# Shaping a nanobody against a bacterial PilZ domain

The target is a bacterial PilZ domain-containing protein, and the binder is a 112-residue nanobody. Nothing here comes from an assay: all structures and effects on binding are model predictions.

Target sequence: MADSVDSMEKRRHQRRKVKITALLKMGIYLSGRGYAKDISLSGMCLVAPNLFKFIKQSQINDYLGAHIRIMFPSHALTVTGTLVRIDSAKGEGALAITNTSNDDAWQNICSG

Starting nanobody: EVQLVESGGGLVQAGGSLRLSCVASGIHERQSSGAWYRQPPGNERDWVATIMNRMIHMADSVKGRFTVSRDNAKNTLYLQMNSLEPEDTATYYCWDGQTTIWGQGTLVTVSS

In silico complex, binder last:
Amino acid sequence: MADSVDSMEKRRHQRRKVKITALLKMGIYLSGRGYAKDISLSGMCLVAPNLFKFIKQSQINDYLGAHIRIMFPSHALTVTGTLVRIDSAKGEGALAITNTSNDDAWQNICSG
Amino acid sequence: EVQLVESGGGLVQAGGSLRLSCVASGIHERQSSGAWYRQPPGNERDWVATIMNRMIHMADSVKGRFTVSRDNAKNTLYLQMNSLEPEDTATYYCWDGQTTIWGQGTLVTVSS
Repeated sequence: MADSVDSMEKRRHQRRKVKITALLKMGIYLSGRGYAKDISLSGMCLVAPNLFKFIKQSQINDYLGAHIRIMFPSHALTVTGTLVRIDSAKGEGALAITNTSNDDAWQNICSG
Repeated sequence: EVQLVESGGGLVQAGGSLRLSCVASGIHERQSSGAWYRQPPGNERDWVATIMNRMIHMADSVKGRFTVSRDNAKNTLYLQMNSLEPEDTATYYCWDGQTTIWGQGTLVTVSS
């Protein structure tokens, strides 16, 4: 029982390296284009310099916990979550996923 | 429950123009984003264009010829297609970023 639960939790966080074009939205006015560089059932890392490089180091804590919406055009899929880390120098952000427009499709993309 | 209805397709000669419309209806709140896809005869559905807030992202094959826009007051998404080529022949579908149910689409046929 404990091993089975631990195995499912490890698969939920297991990251698959990808390069999937992503369109990102935070709030009404902030949007950016980039790609997901790794994904899991519970999260992803996004590369979007046109969004994350413009967040000053002193502002990072103001954006942590912000809701972010990701559209993946190639898969007609939307994923929503909260920002948990920003690396403004690299133009990257990490997202904890809270919702998808199609959970089965997301699970299939993360498989592998 | 959002229902998407595409219109504006038809037969047009190569080099011509068409403007497609997508009206979203239902109880759902207006979305600030939308996308267009197309399915050529006998082929899979391909992404064409996305608008998210003020950001526009176009597939390479249509850049400079197609434009996407949205009229939030009318809850209508548009695709302006100029300099049409026979390879643009397809059924065109819109997507609001959330629904998993495609509309019937609108057929565009470009004759040489």

Numbering runs sequentially along each chain, not by an antibody scheme.

The starting design lies across the target's strands. In the binder's CDR2, T50 and M52 cover target L23 and M71, while N53 hydrogen-bonds to target K25 and H57 to target R33. In CDR3, W95 rests on target M71, A76 and L77, and the G97 backbone hydrogen-bonds to target T78. Framework residues Y37 and W47 meet target P73.

Each variant carries one binder substitution and is compared with the reference, the best design so far.

## H57->F

In predicted binding, is H57->F, in CDR2, an improvement or a regression?

Result: Neither; it performs about on par.

Phenylalanine keeps histidine's packing on target L23 and R33 and adds G32, but cannot hydrogen-bond to R33. Binder M55 also leaves L23. Gains and losses seem to cancel, and the reference keeps H57.

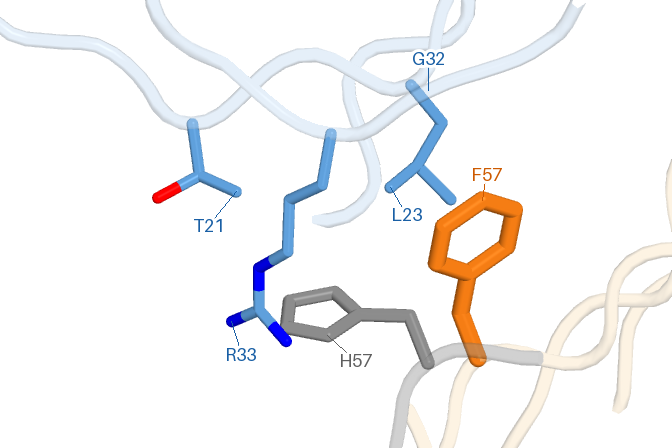
H57->F near target L23, G32 and R33, with the old side chain gray, the new one orange and target residues blue. The close-ups each come from a single predicted structure, whose polar contacts are dashed; some don't hold up in repeat predictions, and the text doesn't count them.

## D96->S

Is the D96->S variant, changed in CDR3, predicted to be the better binder?

Result: No, it is predicted worse.

D96 has no steady contact with the target, yet the serine variant cannot be placed with confidence. Contacts do not explain this; the aspartate may help shape its own loop.

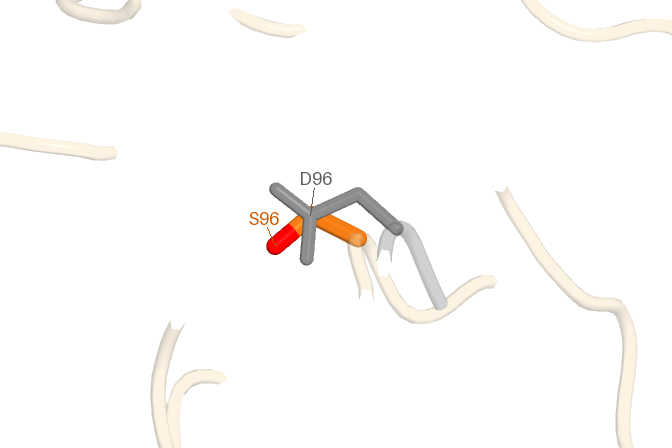
D96->S, with no target residue near enough to draw.

## Q98->D

Does Q98->D, also in CDR3, make a better binder in the model?

Result: No, it is much the same.

Glutamine only grazes target R69 and S101, whereas aspartate forms a salt bridge with R69. Losses elsewhere may offset it: binder N53 gives up its hydrogen bond to target K25, and W95 leaves target L77. Q98 stays.

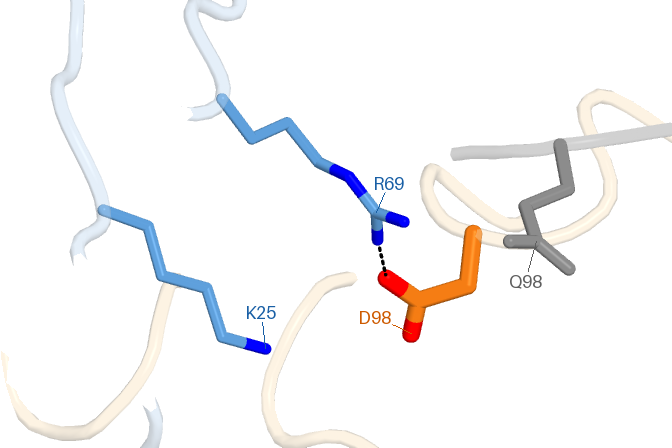
Q98->D near target K25 and R69, with the old binder laid onto the new pose.

## N53->D

Would you expect N53->D, in CDR2, to loosen the hold on the target?

Result: No, the predicted hold is far tighter.

Asparagine hydrogen-bonds to target K25 and the I28 backbone. Aspartate trades those bonds for a salt bridge with K25, and binder M52 now reaches target R69. A negative charge of nearly the same shape probably suits this basic patch. This variant becomes the reference.

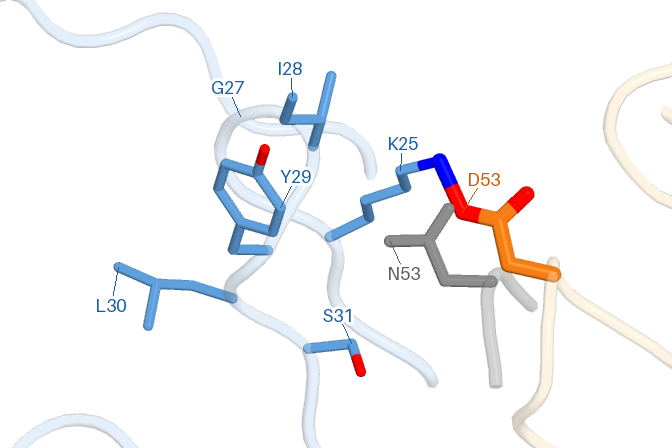
N53->D beside target K25, I28 and S31.

## W95->Y

Does the model make W95->Y, in CDR3, an improvement or a regression?

Result: A regression.

Tryptophan spans target M71, A76 and L77. Tyrosine keeps only M71 of these and adds a hydrogen bond to T78, while binder M52 loses target K25 and R69. The new bond apparently cannot replace broad nonpolar coverage.

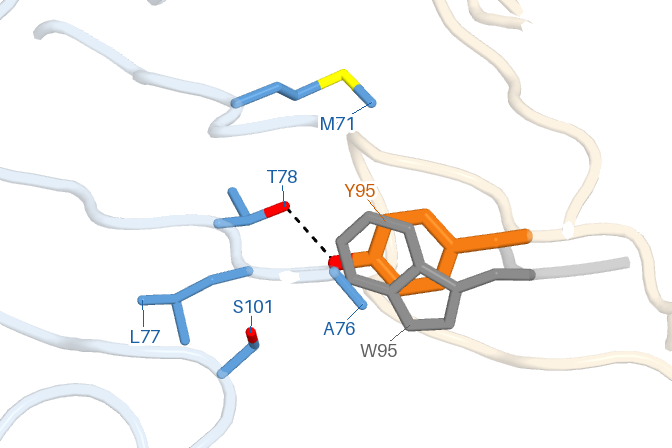
W95->Y among target M71, A76, L77 and T78.

## H57->Q

Is H57->Q, in CDR2, predicted to bind better?

Result: No, it is predicted worse.

In the current reference, histidine lies against target L23 and R33. Glutamine retains only L23, suggesting that a flexible amide covers this surface less well than a flat ring.

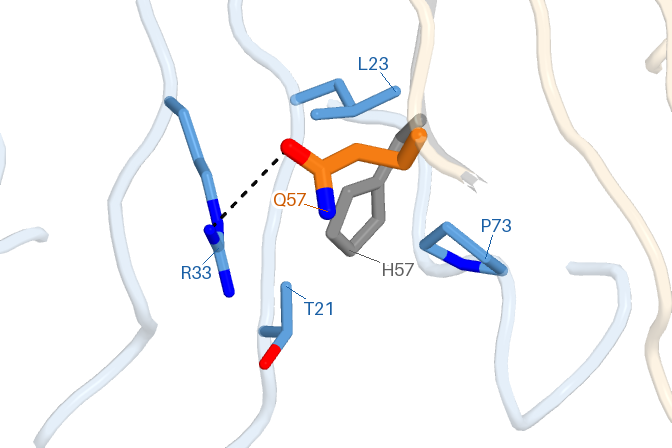
H57->Q near target L23, R33 and P73.

## G97->D

Does G97->D, in CDR3, improve predicted binding?

Result: No, it makes a worse binder.

The backbone hydrogen bond to target T78 survives, and aspartate adds a salt bridge with R69. However, binder S33, M55 and T100 lose their packing on target M71, L23 and N102, respectively. Making room for a side chain may shift the binder.

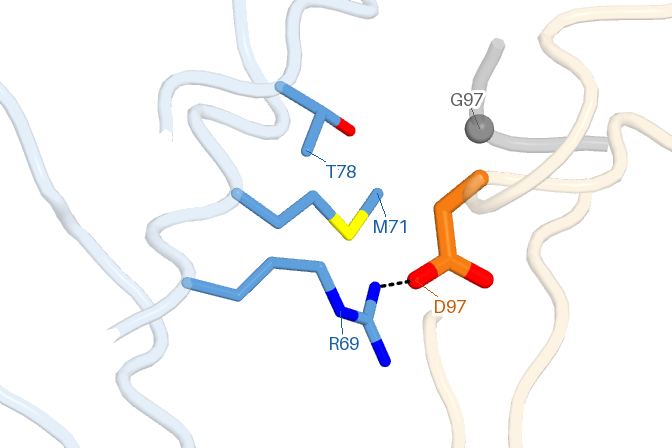
G97->D near target R69, M71 and T78.

## H57->D

Would you expect H57->D, in CDR2, to loosen the binder's grip?

Result: Yes, the predicted grip loosens.

Aspartate forms a salt bridge with target R33 but abandons histidine's packing on L23. Binder Y37 also loses a hydrogen bond to the target's A76 backbone. Nonpolar contact seems to matter more here than charge pairing.

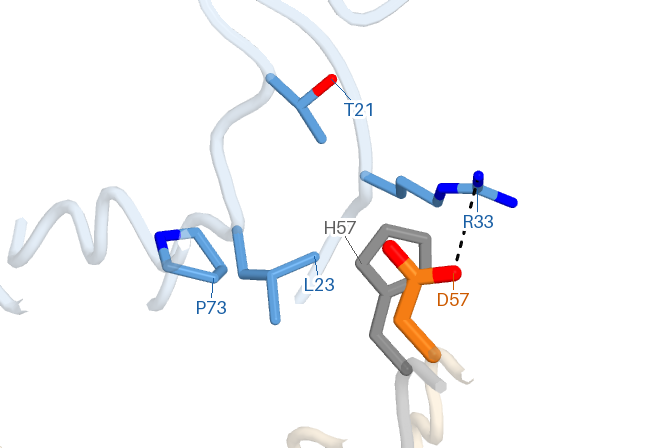
H57->D near target L23, R33 and P73.

## W95->L

For predicted binding, is W95->L, in CDR3, a step forward or back?

Result: A large step back.

With leucine, the model finds no reliable binding arrangement. Leucine is hydrophobic but probably too small to replace tryptophan across target M71, A76 and L77, which fits the milder loss with tyrosine.

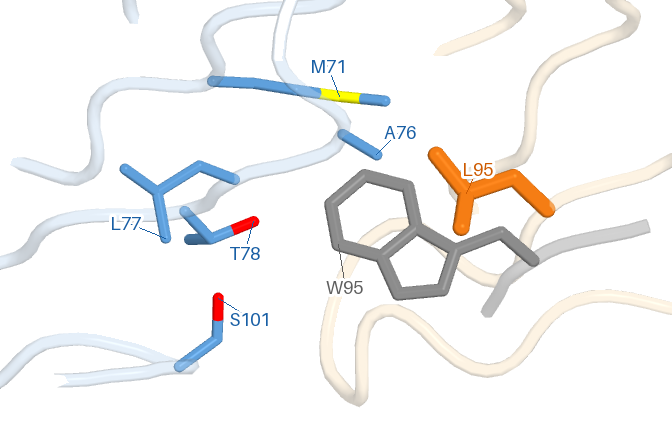
W95->L near target M71, A76 and L77.

## G97->P

Is G97->P, in CDR3, predicted to give the better binder?

Result: No, a worse one.

Proline preserves the backbone bond to target T78 and adds contact with M71. Yet binder S33 loses M71, M52 loses target R69, and Y37 loses its bond to target A76. The rigid ring may disturb how the binder seats.

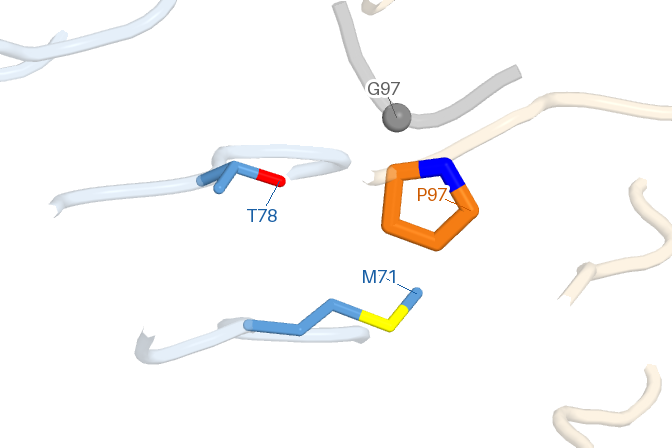
G97->P beside target M71 and T78.

## M55->D

Does M55->D, in CDR2, make a better binder in the model?

Result: Yes, it does.

Methionine rests on target L23 and G32. Aspartate instead forms a salt bridge with K25 and a hydrogen bond to S31, while binder D53 now pairs with target R69. Giving each basic residue an acidic partner plausibly explains the gain, although binder H57 loses target R33. This variant is the new reference.

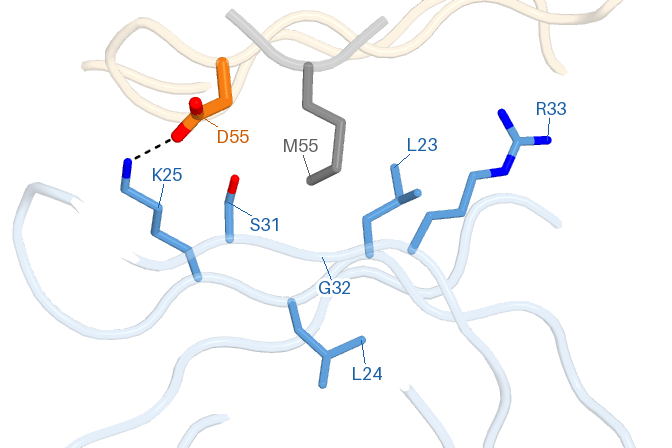
M55->D near target L23, K25, S31 and G32.

## M52->L

Would you expect M52->L, in CDR2, to weaken the hold?

Result: Yes, the predicted hold weakens.

Methionine touches target L23, R69 and M71. Leucine keeps L23 and picks up K25 but misses the other two, perhaps because its branched chain has less reach.

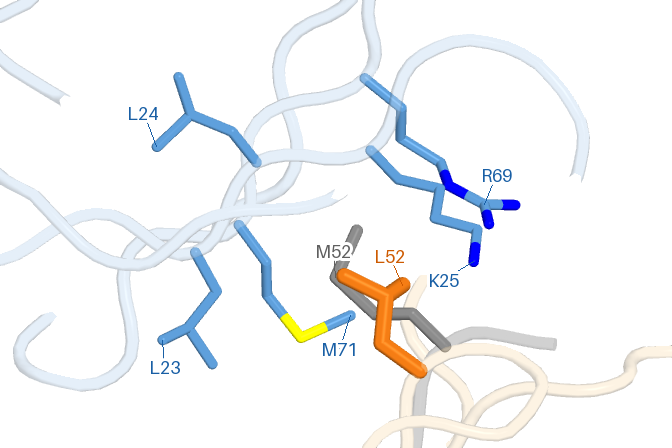
M52->L among target L23, K25, R69 and M71.

## G97->N

Is G97->N, in CDR3, a predicted improvement or a regression?

Result: A large regression.

Glycine's backbone bond to target T78 dwindles to a faint touch. The losses extend to CDR2, where M52 leaves target R69 and M71, and D53 loses its salt bridge with R69. Again, a side chain here seems to displace the binder.

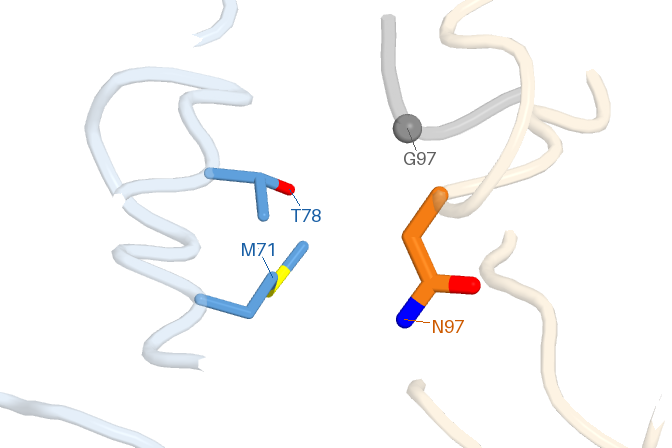
G97->N beside target M71 and T78.

## D53->G

Is the D53->G variant, changed in CDR2, predicted to bind better?

Result: No, it is predicted worse.

Aspartate lies against target K25 and pairs with R69. Glycine merely brushes K25 and has no charge to offer, supporting the idea that an acid belongs here.

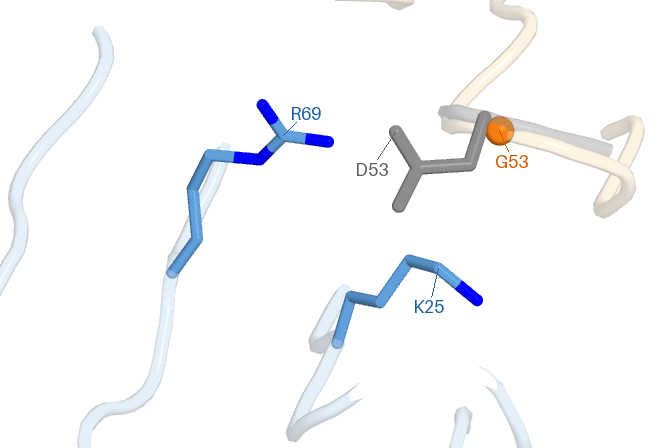
D53->G near target K25 and R69.

## M52->F

Does M52->F, in CDR2, strengthen predicted binding?

Result: No, it weakens it.

Phenylalanine keeps methionine's contacts with target L23, R69 and M71 and adds L24 and K25, so the contacts alone do not explain the loss. Methionine's flexibility may fit better than either a ring or a branch.

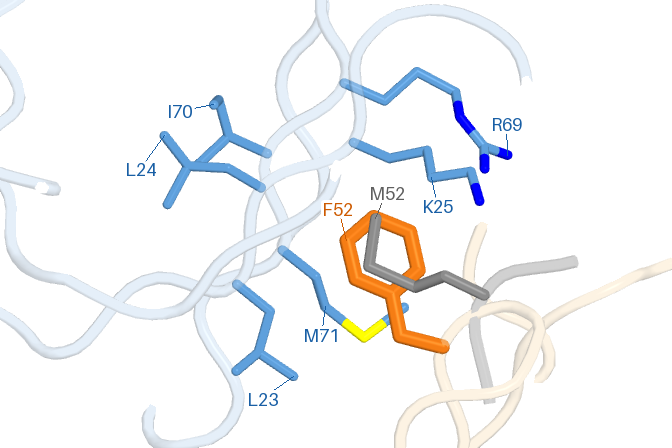
M52->F among target L23, L24, K25, R69 and M71.

## G97->R

Would you expect G97->R, in CDR3, to loosen the hold?

Result: Yes, the predicted hold is far looser.

Where glycine bonds to target T78 through its backbone, arginine leaves the model without a convincing complex. Its bulk may crowd the site, and its positive charge may repel target R69.

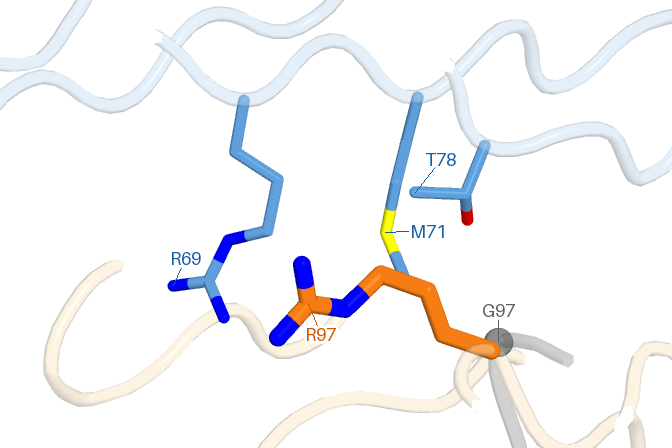
G97->R near target R69, M71 and T78, with the variant laid onto the earlier design's pose.

## M58->L

In predicted binding, is M58->L, in CDR2, a gain or a loss?

Result: Neither; it is about level.

Methionine hardly meets target R33. The leucine variant hydrogen-bonds to it through the backbone, and binder S32 gains a bond to target R69, but neither brings a clear benefit. M58 stays.

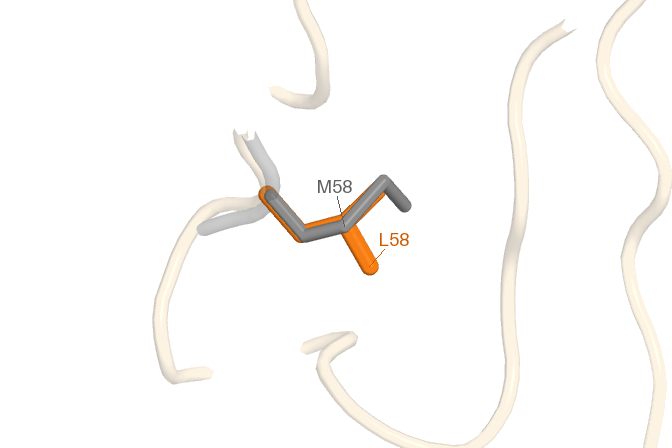
M58->L, with no target residue close enough to show.

## H57->F

With D53 and D55 now in CDR2, is H57->F predicted to give the better binder?

Result: Yes, it is predicted better.

Histidine now touches only target L23, while phenylalanine covers L23 and G32. Binder Y37 and W47 gain target M71 and L23, respectively, although M52 loses M71. Unlike before, there is no hydrogen bond to target R33 to sacrifice, which may explain the different outcome. This variant becomes the reference.

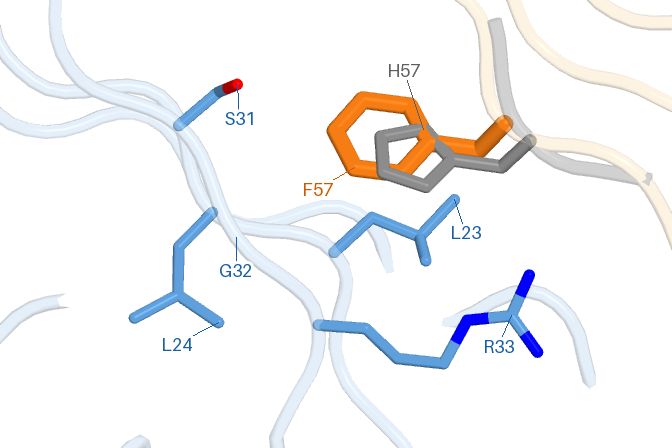
H57->F near target L23, S31, G32 and R33.

## What this target wants from a binder

The best design carries N53->D/M55->D/H57->F. It is predicted to bind far better than the start, with a confidently modelled interface.

Final nanobody: EVQLVESGGGLVQAGGSLRLSCVASGIHERQSSGAWYRQPPGNERDWVATIMDRDIFMADSVKGRFTVSRDNAKNTLYLQMNSLEPEDTATYYCWDGQTTIWGQGTLVTVSS

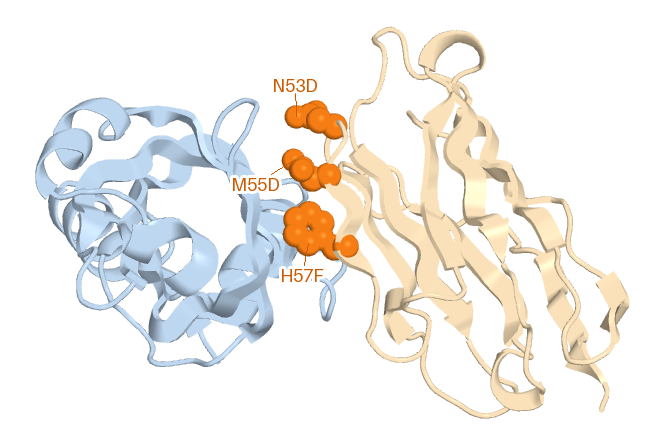
The final complex, with the target pale blue, the binder pale orange and the side chains that differ from the start as orange spheres.

The predictions favor acids at binder positions 53 and 55, facing target R69 and K25. Beside them, they favor flexible methionine at 52 and, with those acids present, phenylalanine at 57, both against target L23. In CDR3, they favor tryptophan at 95 over target M71, A76 and L77, glycine at 97 with its backbone bonded to target T78, and keeping aspartate at 96. Framework Y37 and W47, never varied, complete the modelled contact around target P73.

The predictions argue against smaller side chains at binder position 95, any of the tested replacements at 52 or 97, and glutamine or aspartate at 57. Salt bridges alone are not enough: those from positions 57, 97 and 98 come with lost packing and bring no predicted gain.